Biochemist: A phenylalanine on one of the target's helices stands out at this site, with three nanobody side chains gathered against it. The target is a Knr4/Smi1-like domain-containing protein from Paenibacillus.

Target sequence: MWRIDHENKYKPLDLNIVGEVETTLGYKLPKSYIELLGIQNGGELQKNVIHCEKKTGTKSVCTGRFYPLEKVAINFQEHINIIEEQLAFSDHNRDIYQSYKMILPISVENHGYVCLDYRNSLTDPSVVYFYDEDLVDYYIASSFDDFLKKLFSLDLM

Starting nanobody: QVQLVESGGGSVQAGGSLRLSCAASGSTSSIRMMGWFRQAPGKEREGVAALFTRSGVTYYANSVKGRFTVSLDNAKNTVYLQMNSLKPEDTALYYCAARDYYEDEDGTVRTKRYWGQGTQVTVSA

The two are predicted to dock like this:
């Protein structure tokens, strides 16, 4: 599933921190997401491409580098700071900003993020792709389990 | 380290135009956003216009939409602010800003902001 961490960059997941991270976030993490991090706590997937839905069709995106679990909450705060800077230019109302506090990034590549979307459930998130340069999210999957089933590889190299 | 140098400020009568320039130098390859802020005496600094360097997406404050245009010359690492139909309310010190953000090797997301020293725009009635 993972591209192998040959340099041992990622510390093994400590299952004891899962509850602490969930408490800090206010959200329940999907079991399949925790299981995936249990194999390797961050990095890139072998099947790292997925389709997301947009108004005029579908778009393929790279899933990028998944954060180690201990970085998820602090990276979320920086993600929120990036969105807040964008909103300074457009007089967006407070409700739009609060909505994005329910969209949790778990990976990143080139300003695009795979995110757990808690807007409809604090315990059973869907998966969206968020691009922070235009503040738009695109539907990927109804659950993290469904997300994992939709992954593919371009076999580019 | 990135240095930002603004130019093009000055005095103009209401209804006039000015074009501000901001040249970025140094380690510019990681910059993702460039833009303009302004600060009038006794007021907080406010965002005016921004441009994302890769996508070309632009943002404008409502007070300047339709009058100001932000653009980028990638070859020169220079962002411009074309200001048309200027009003006395546009009088302020205009600052160029840039932001990059990156993920370091251990998975921490980091941001860095750069500011120019500002260029004065004065619009007389």
């Amino acid at each position: 599933m993972w591209r192998i961490d040959h340099e041992n960059k990622y510390k093994p997941l400590d299952l004891n921190i899962v509850g602490e991270v969930e408490t800090t976030l206010g959200y329940k993490l999907p079991k399949s997401y925790i299981e995936l991090l249990g194999i390797q706590n961050g990095g890139e997937l072998q099947k790292n491409v997925i389709h997301c839905e947009k108004k005029t069709g579908t778009k393929s995106v790279c899933t990028g580098r998944f954060y180690p679990l201990e970085k998820v909450a602090i990276n979320f705060q920086e993600h929120i700071n990036i969105i807040e800077e964008q909103l300074a230019f457009s007089d967006h109302n407070r409700d739009i900003y609060q909505s994005y506090k329910m969209i949790l990034p778990i990976s990143v590549e080139n300003h695009g993020y795979v995110c757990l979307d808690y807007r409809n459930s604090l315990t059973d998130p869907s998966v969206v792709y968020f691009y922070d340069e235009d503040l738009v999210d695109y539907y990927i999957a109804s659950s993290f389990d469904d997300f994992l089933k939709k992954l593919f590889s371009l076999d580019l190299m | 380290q990135v240095q930002l140098v603004e130019s093009g400020g000055g005095s103009v009568q209401a209804g006039g135009s000015l074009r501000l320039s901001c040249a970025a130098s140094g380690s510019t390859s990681s910059i993702r956003m460039m833009g303009w802020f302004r600060q009038a005496p006794g007021k907080e600094r406010e965002g005016v216009a921004a441009l994302f360097t890769r996508s070309g997406v632009t943002y404008y404050a409502n007070s300047v939409k339709g009058r100001f245009t932000v653009s980028l010359d990638n070859a020169k690492n220079t962002v411009y602010l074309q200001m048309n139909s200027l009003k006395p309310e546009d009088t302020a010190l205009y600052y160029c800003a840039a932001r990059d953000y990156y993920e370091d090797e251990d998975g921490t997301v980091r941001t860095k902001r750069y500011w120019g020293q500002g260029t004065q725009v004065t619009v007389s009635a």

How should I read the answers?

Structural biologist: Every structure and outcome is computed, and none is measured. Numbering runs sequentially along each chain, with no antibody scheme. That phenylalanine is target F89. Mutations are always in the nanobody, and each round builds on, and is compared with, the best design so far.

Biochemist: Round one pairs F52R in CDR2 with Y101K in CDR3. F52 rests against target Q86 and E133, and Y101 against target I82 and H111.

Structural biologist: Predicted binding is weaker, with no reliable pose. Trading two rings for flexible, charged chains may cost packing, but neither mutation can be singled out.

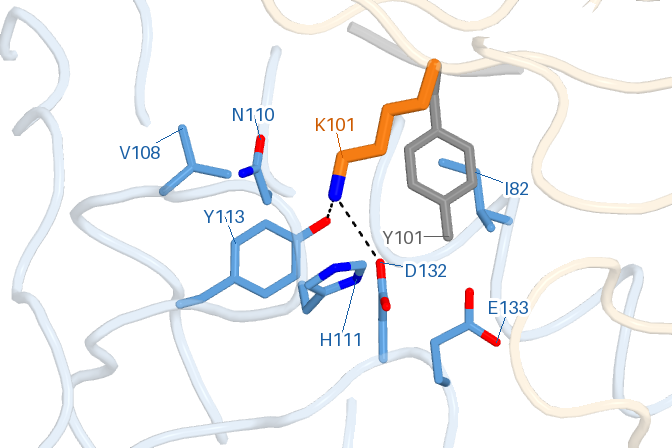
Y101K near target I82 and H111, with the old side chain gray, the new one orange and target residues blue. The close-ups each come from a single predicted structure, whose polar contacts are dashed; the text goes by what most predictions agree on, which may be fewer bonds.

Biochemist: And Y59F with T108W? Y59, in CDR2, touches target F89 and E133 and hydrogen-bonds to the E133 backbone. T108, in CDR3, hydrogen-bonds to target K71.

Structural biologist: The pair is predicted to diminish binding, and the placement is uncertain. Both positions lose a hydroxyl, so either loss could matter.

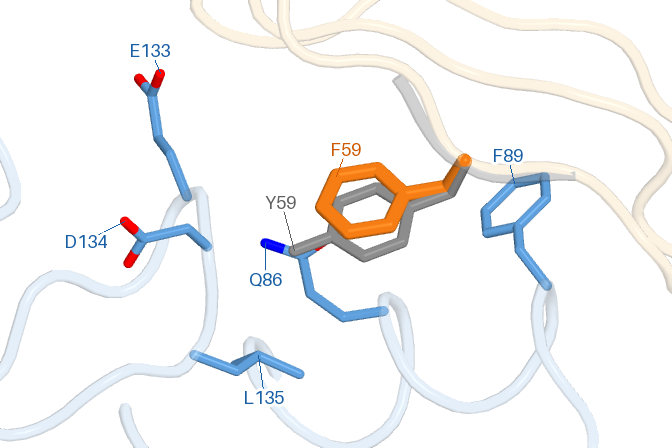
Y59F laid onto the earlier pose, beside target F89 and E133.

Biochemist: What about F52L with S55Y? Both sit in CDR2 against target E133, which S55 hydrogen-bonds.

Structural biologist: Predicted binding is weaker, without a dependable structure. Perhaps leucine fills the space poorly, or tyrosine is too bulky to replace serine.

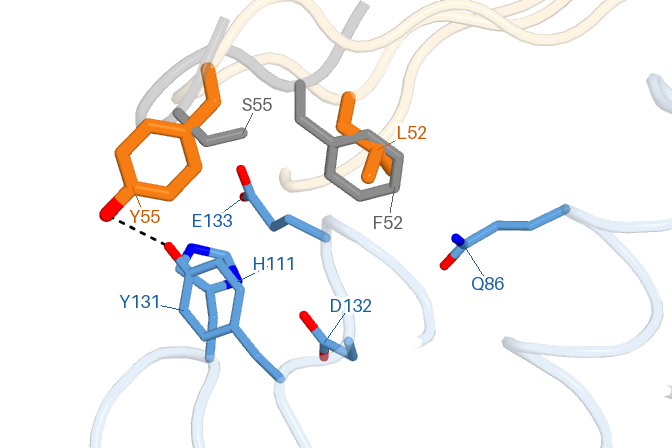
F52L and S55Y around target Q86 and E133.

Biochemist: Suppose F52I alone replaces the ring lying on target Q86 and E133.

Structural biologist: That is predicted to diminish binding. The pose is unclear, but a flat ring plausibly fits there better than a branched chain.

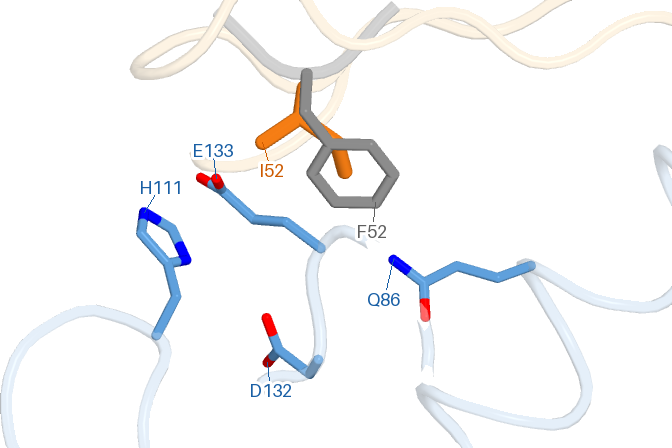
F52I next to target Q86 and E133.

Biochemist: How about Y59V, at the tyrosine spanning target F89 and E133?

Structural biologist: Predicted binding is weaker, with no trustworthy pose. Valine is short and has no side-chain donor, so it presumably cannot bond to the target backbone.

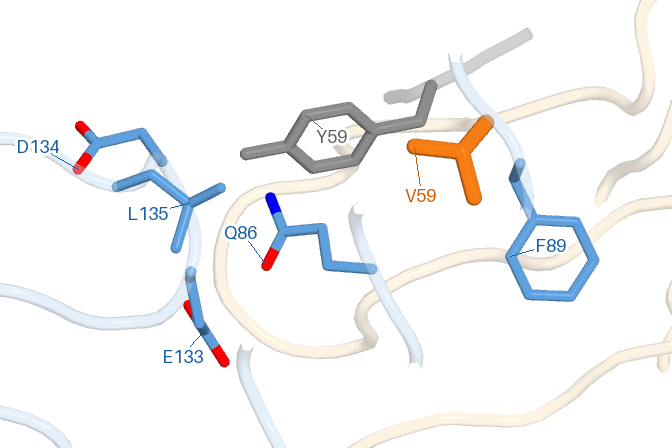
Y59V near target F89 and E133.

Biochemist: Round six combines F52Y, at that same phenylalanine, with R32K in CDR1, where arginine touches and hydrogen-bonds to target H111.

Structural biologist: Predicted binding is about the same. Y52 keeps its packing and adds hydrogen bonds to target Q86 and the D132 backbone, while K32 only touches H111. Contacts also shift in CDR3. Gains and losses may cancel, and neither mutation is kept.

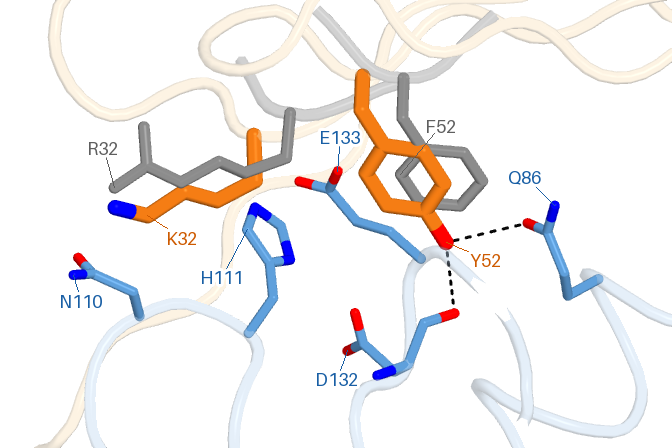
F52Y and R32K among target Q86, H111, D132 and E133.

Biochemist: Then R99K, in CDR3? The arginine lies against target E85 in a salt bridge.

Structural biologist: Predicted binding is roughly unchanged, though the lack of a reliable pose leaves doubt. Retaining the positive charge may be enough. Arginine stays.

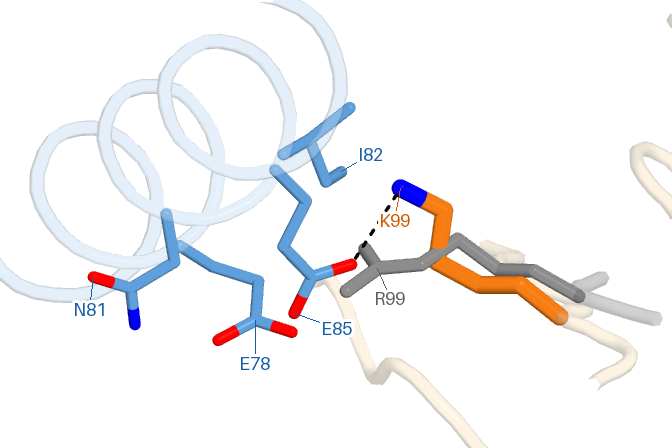
R99K near target E78, I82 and E85.

Biochemist: What does T108K do to the hydrogen bond with target K71?

Structural biologist: It is predicted to diminish binding. No clear pose emerges, but one lysine facing another could well be repelled.

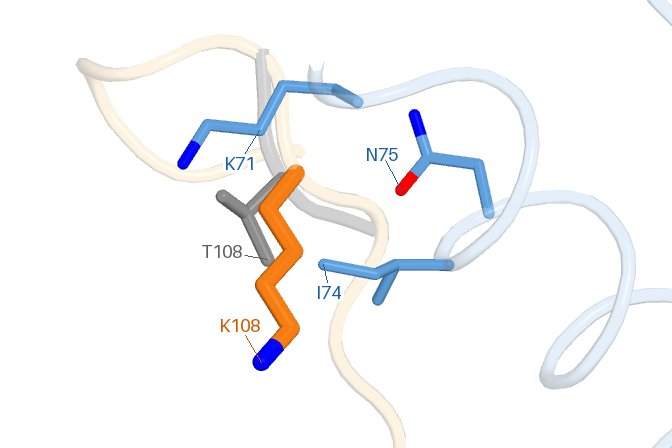
T108K beside target K71, I74 and N75.

Biochemist: Now Y101Q with T111A, both in CDR3. Y101 covers target I82 and H111, while T111 touches target E78 and I82 and hydrogen-bonds to E78.

Structural biologist: Predicted binding is stronger, and both carry forward. Q101 keeps the packing and hydrogen-bonds to target Y113 and D132. A111 still touches I82 and bonds to E78 through its backbone. Nanobody R32 also gains a salt bridge to target E133. The added polar contacts may help, but the credit cannot be divided.

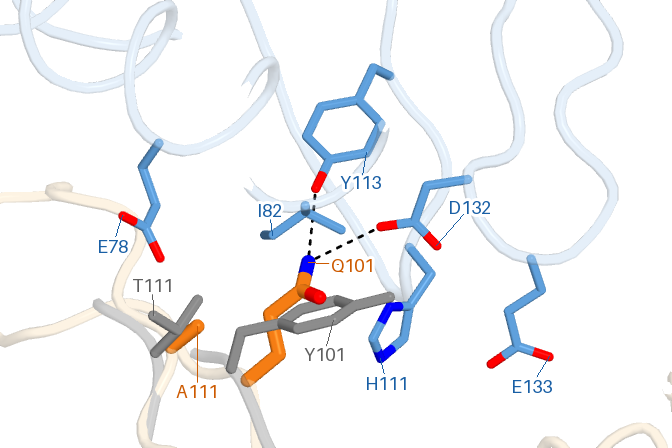
Y101Q and T111A with target E78, I82, Y113 and D132.

Biochemist: In that design, E103 of CDR3 forms a salt bridge with target R65. What happens with E103Y?

Structural biologist: It is predicted to boost binding and joins the best design so far. Tyrosine settles against target R65, Y67 and V108. Covering that partly hydrophobic patch seems worth more than the charge pair.

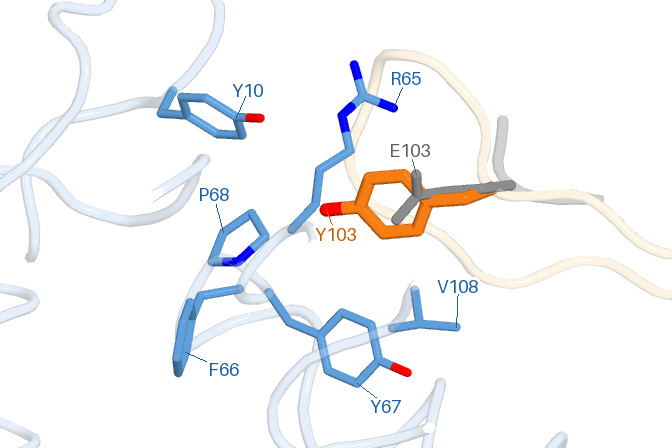
E103Y against target R65, Y67 and V108.

Biochemist: And R99A? Besides bridging to target E85, the arginine now touches I82 and hydrogen-bonds to Q86.

Structural biologist: Predicted binding is much weaker, with no dependable pose. Alanine lacks both the reach and the charge that lysine retains, which probably explains the difference.

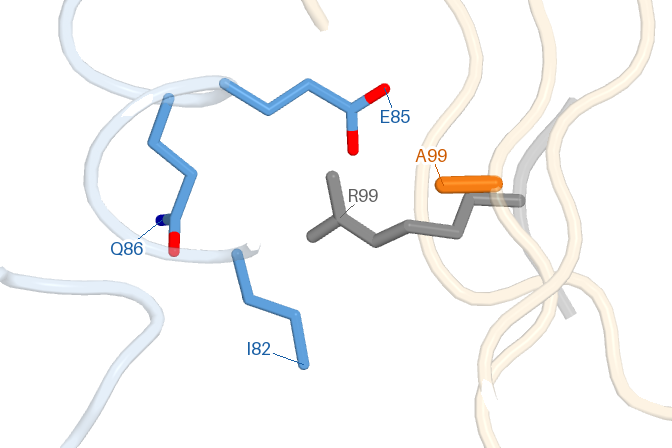
R99A facing target I82, E85 and Q86.

Biochemist: How does Y59S fare? Here the tyrosine lies on target F89 and S90, still bonded to the E133 backbone.

Structural biologist: It is predicted to diminish binding. Serine hardly grazes F89 and S90, and the bond disappears. A hydroxyl apparently needs a longer side chain to deliver it.

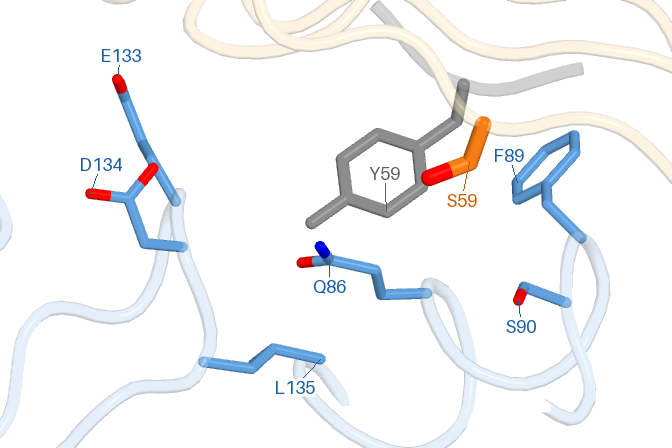
Y59S near target F89, S90 and E133.

Biochemist: What about R113Y in CDR3? That arginine touches target E85 and forms salt bridges with both E78 and E85.

Structural biologist: Predicted binding is far weaker. Tyrosine still touches E85, but both bridges vanish, as do the links from nanobody Q101 to target D132 and nanobody D106 to target K71. This acidic helix face seems to need a positive partner.

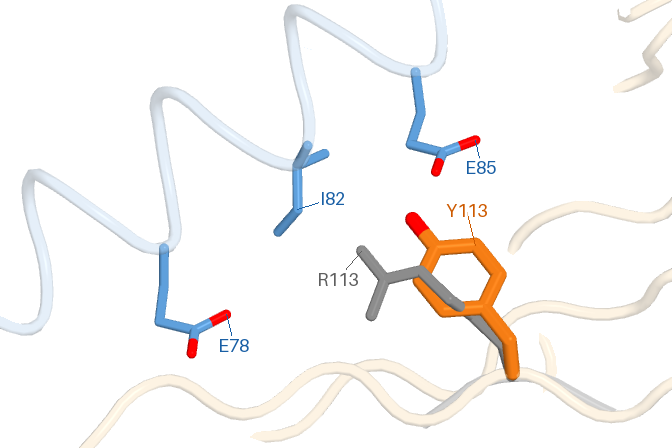
R113Y beside target E78, I82 and E85.

Biochemist: Round fourteen is G107M in CDR3. The glycine's only contact is a backbone hydrogen bond to target N75.

Structural biologist: This is predicted to boost binding greatly, and it is kept. Methionine preserves that bond and nestles against target R65, Y67 and P68, probably covering surface that glycine leaves bare. Nanobody R54 also engages target N110 and H111, although R32, Q101 and D106 of the nanobody each lose a polar contact.

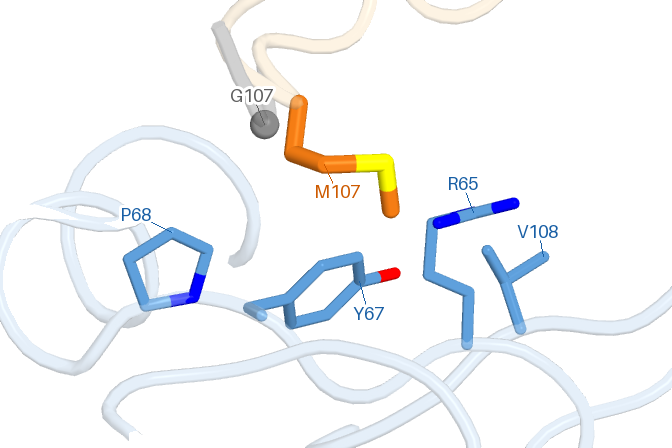
G107M against target R65, Y67 and P68.

Biochemist: And R99H, where arginine touches target I82 and pairs with E85?

Structural biologist: Predicted binding is much weaker. Histidine keeps the I82 contact but loses the salt bridge, and nanobody R32 and R54 lose bonds to target E133. Being shorter and mostly neutral, histidine is probably a poor partner for E85.

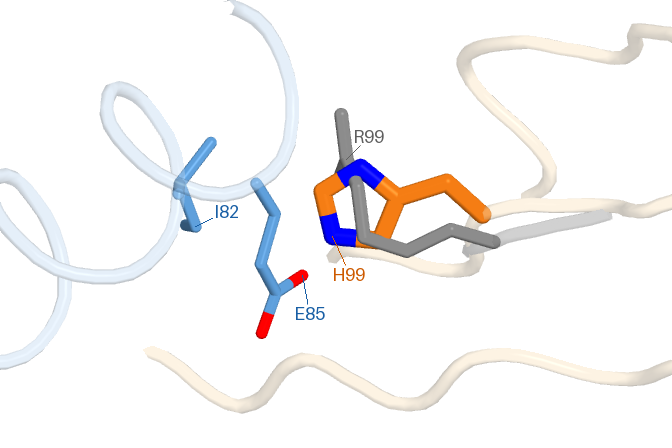
R99H next to target I82 and E85.

Biochemist: What of Y59R? The tyrosine now touches target Q86 and F89, hydrogen-bonding to Q86 and the E133 backbone.

Structural biologist: Predicted binding is stronger, so arginine stays. It gives up F89, keeps both bonds and adds one to the backbone of target D134. Elsewhere, nanobody R113 loses its bridge to target E78. A long hydrogen-bond donor seems to suit position 59, which would also explain the results with valine and serine.

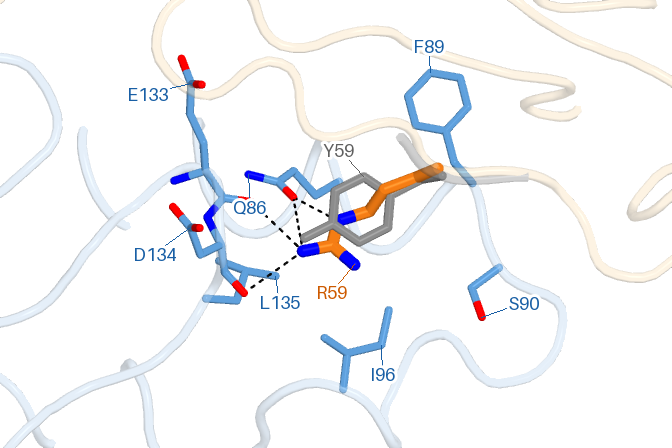
Y59R among target Q86, F89, E133 and D134.

Biochemist: And T53N in CDR2, where threonine only brushes target E133?

Structural biologist: Predicted binding is essentially unchanged. Asparagine makes just as little contact, suggesting a peripheral position, and threonine remains.

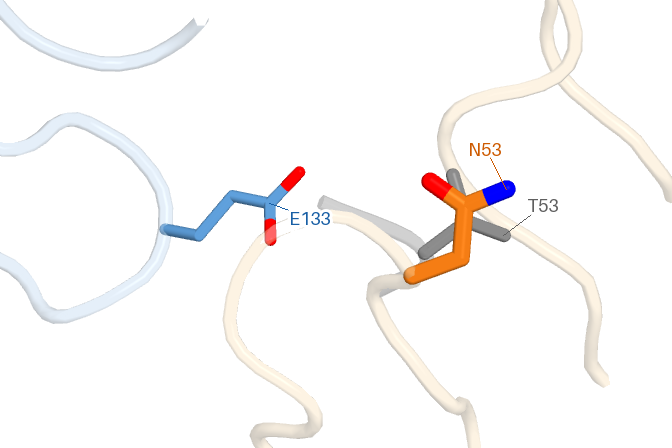
T53N near target E133.

Biochemist: Which design comes out best overall?

Structural biologist: The one carrying Y59R, Y101Q, E103Y, G107M and T111A. Its predicted binding is far stronger than the starting nanobody's, and its interface is modelled with confidence.

Final nanobody: QVQLVESGGGSVQAGGSLRLSCAASGSTSSIRMMGWFRQAPGKEREGVAALFTRSGVTRYANSVKGRFTVSLDNAKNTVYLQMNSLKPEDTALYYCAARDQYYDEDMTVRAKRYWGQGTQVTVSA

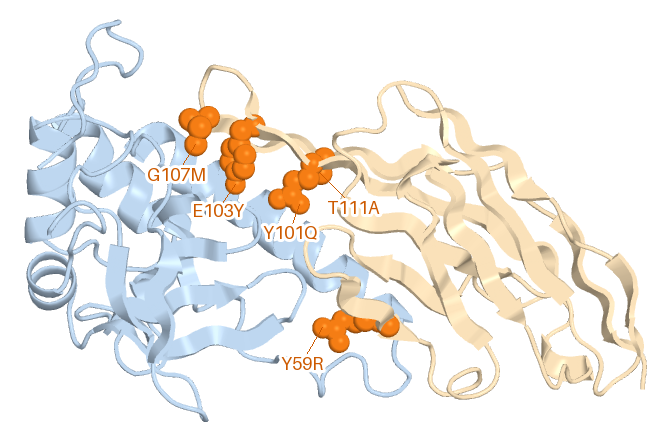
The whole final complex, with the target pale blue, the nanobody pale orange and side chains that differ from the start as orange spheres.

Biochemist: So what does this target want from a binder?

Structural biologist: The predictions favor positive side chains at nanobody positions 99 and 113, facing target E85, and large, mostly hydrophobic ones, Y103 and M107, on the patch around target Y67. Along the target's E133 loop, they favor an aromatic ring at nanobody position 52 and a long donor, preferably arginine, at 59. Nanobody Q101 and A111 are supported only as a pair. Target F89 stays packed against nanobody F37 and A50, which are never varied.

They disfavor neutral replacements for the arginines facing target E85, short side chains at nanobody position 59, isoleucine in place of the ring at 52, and lysine at 108, opposite target K71.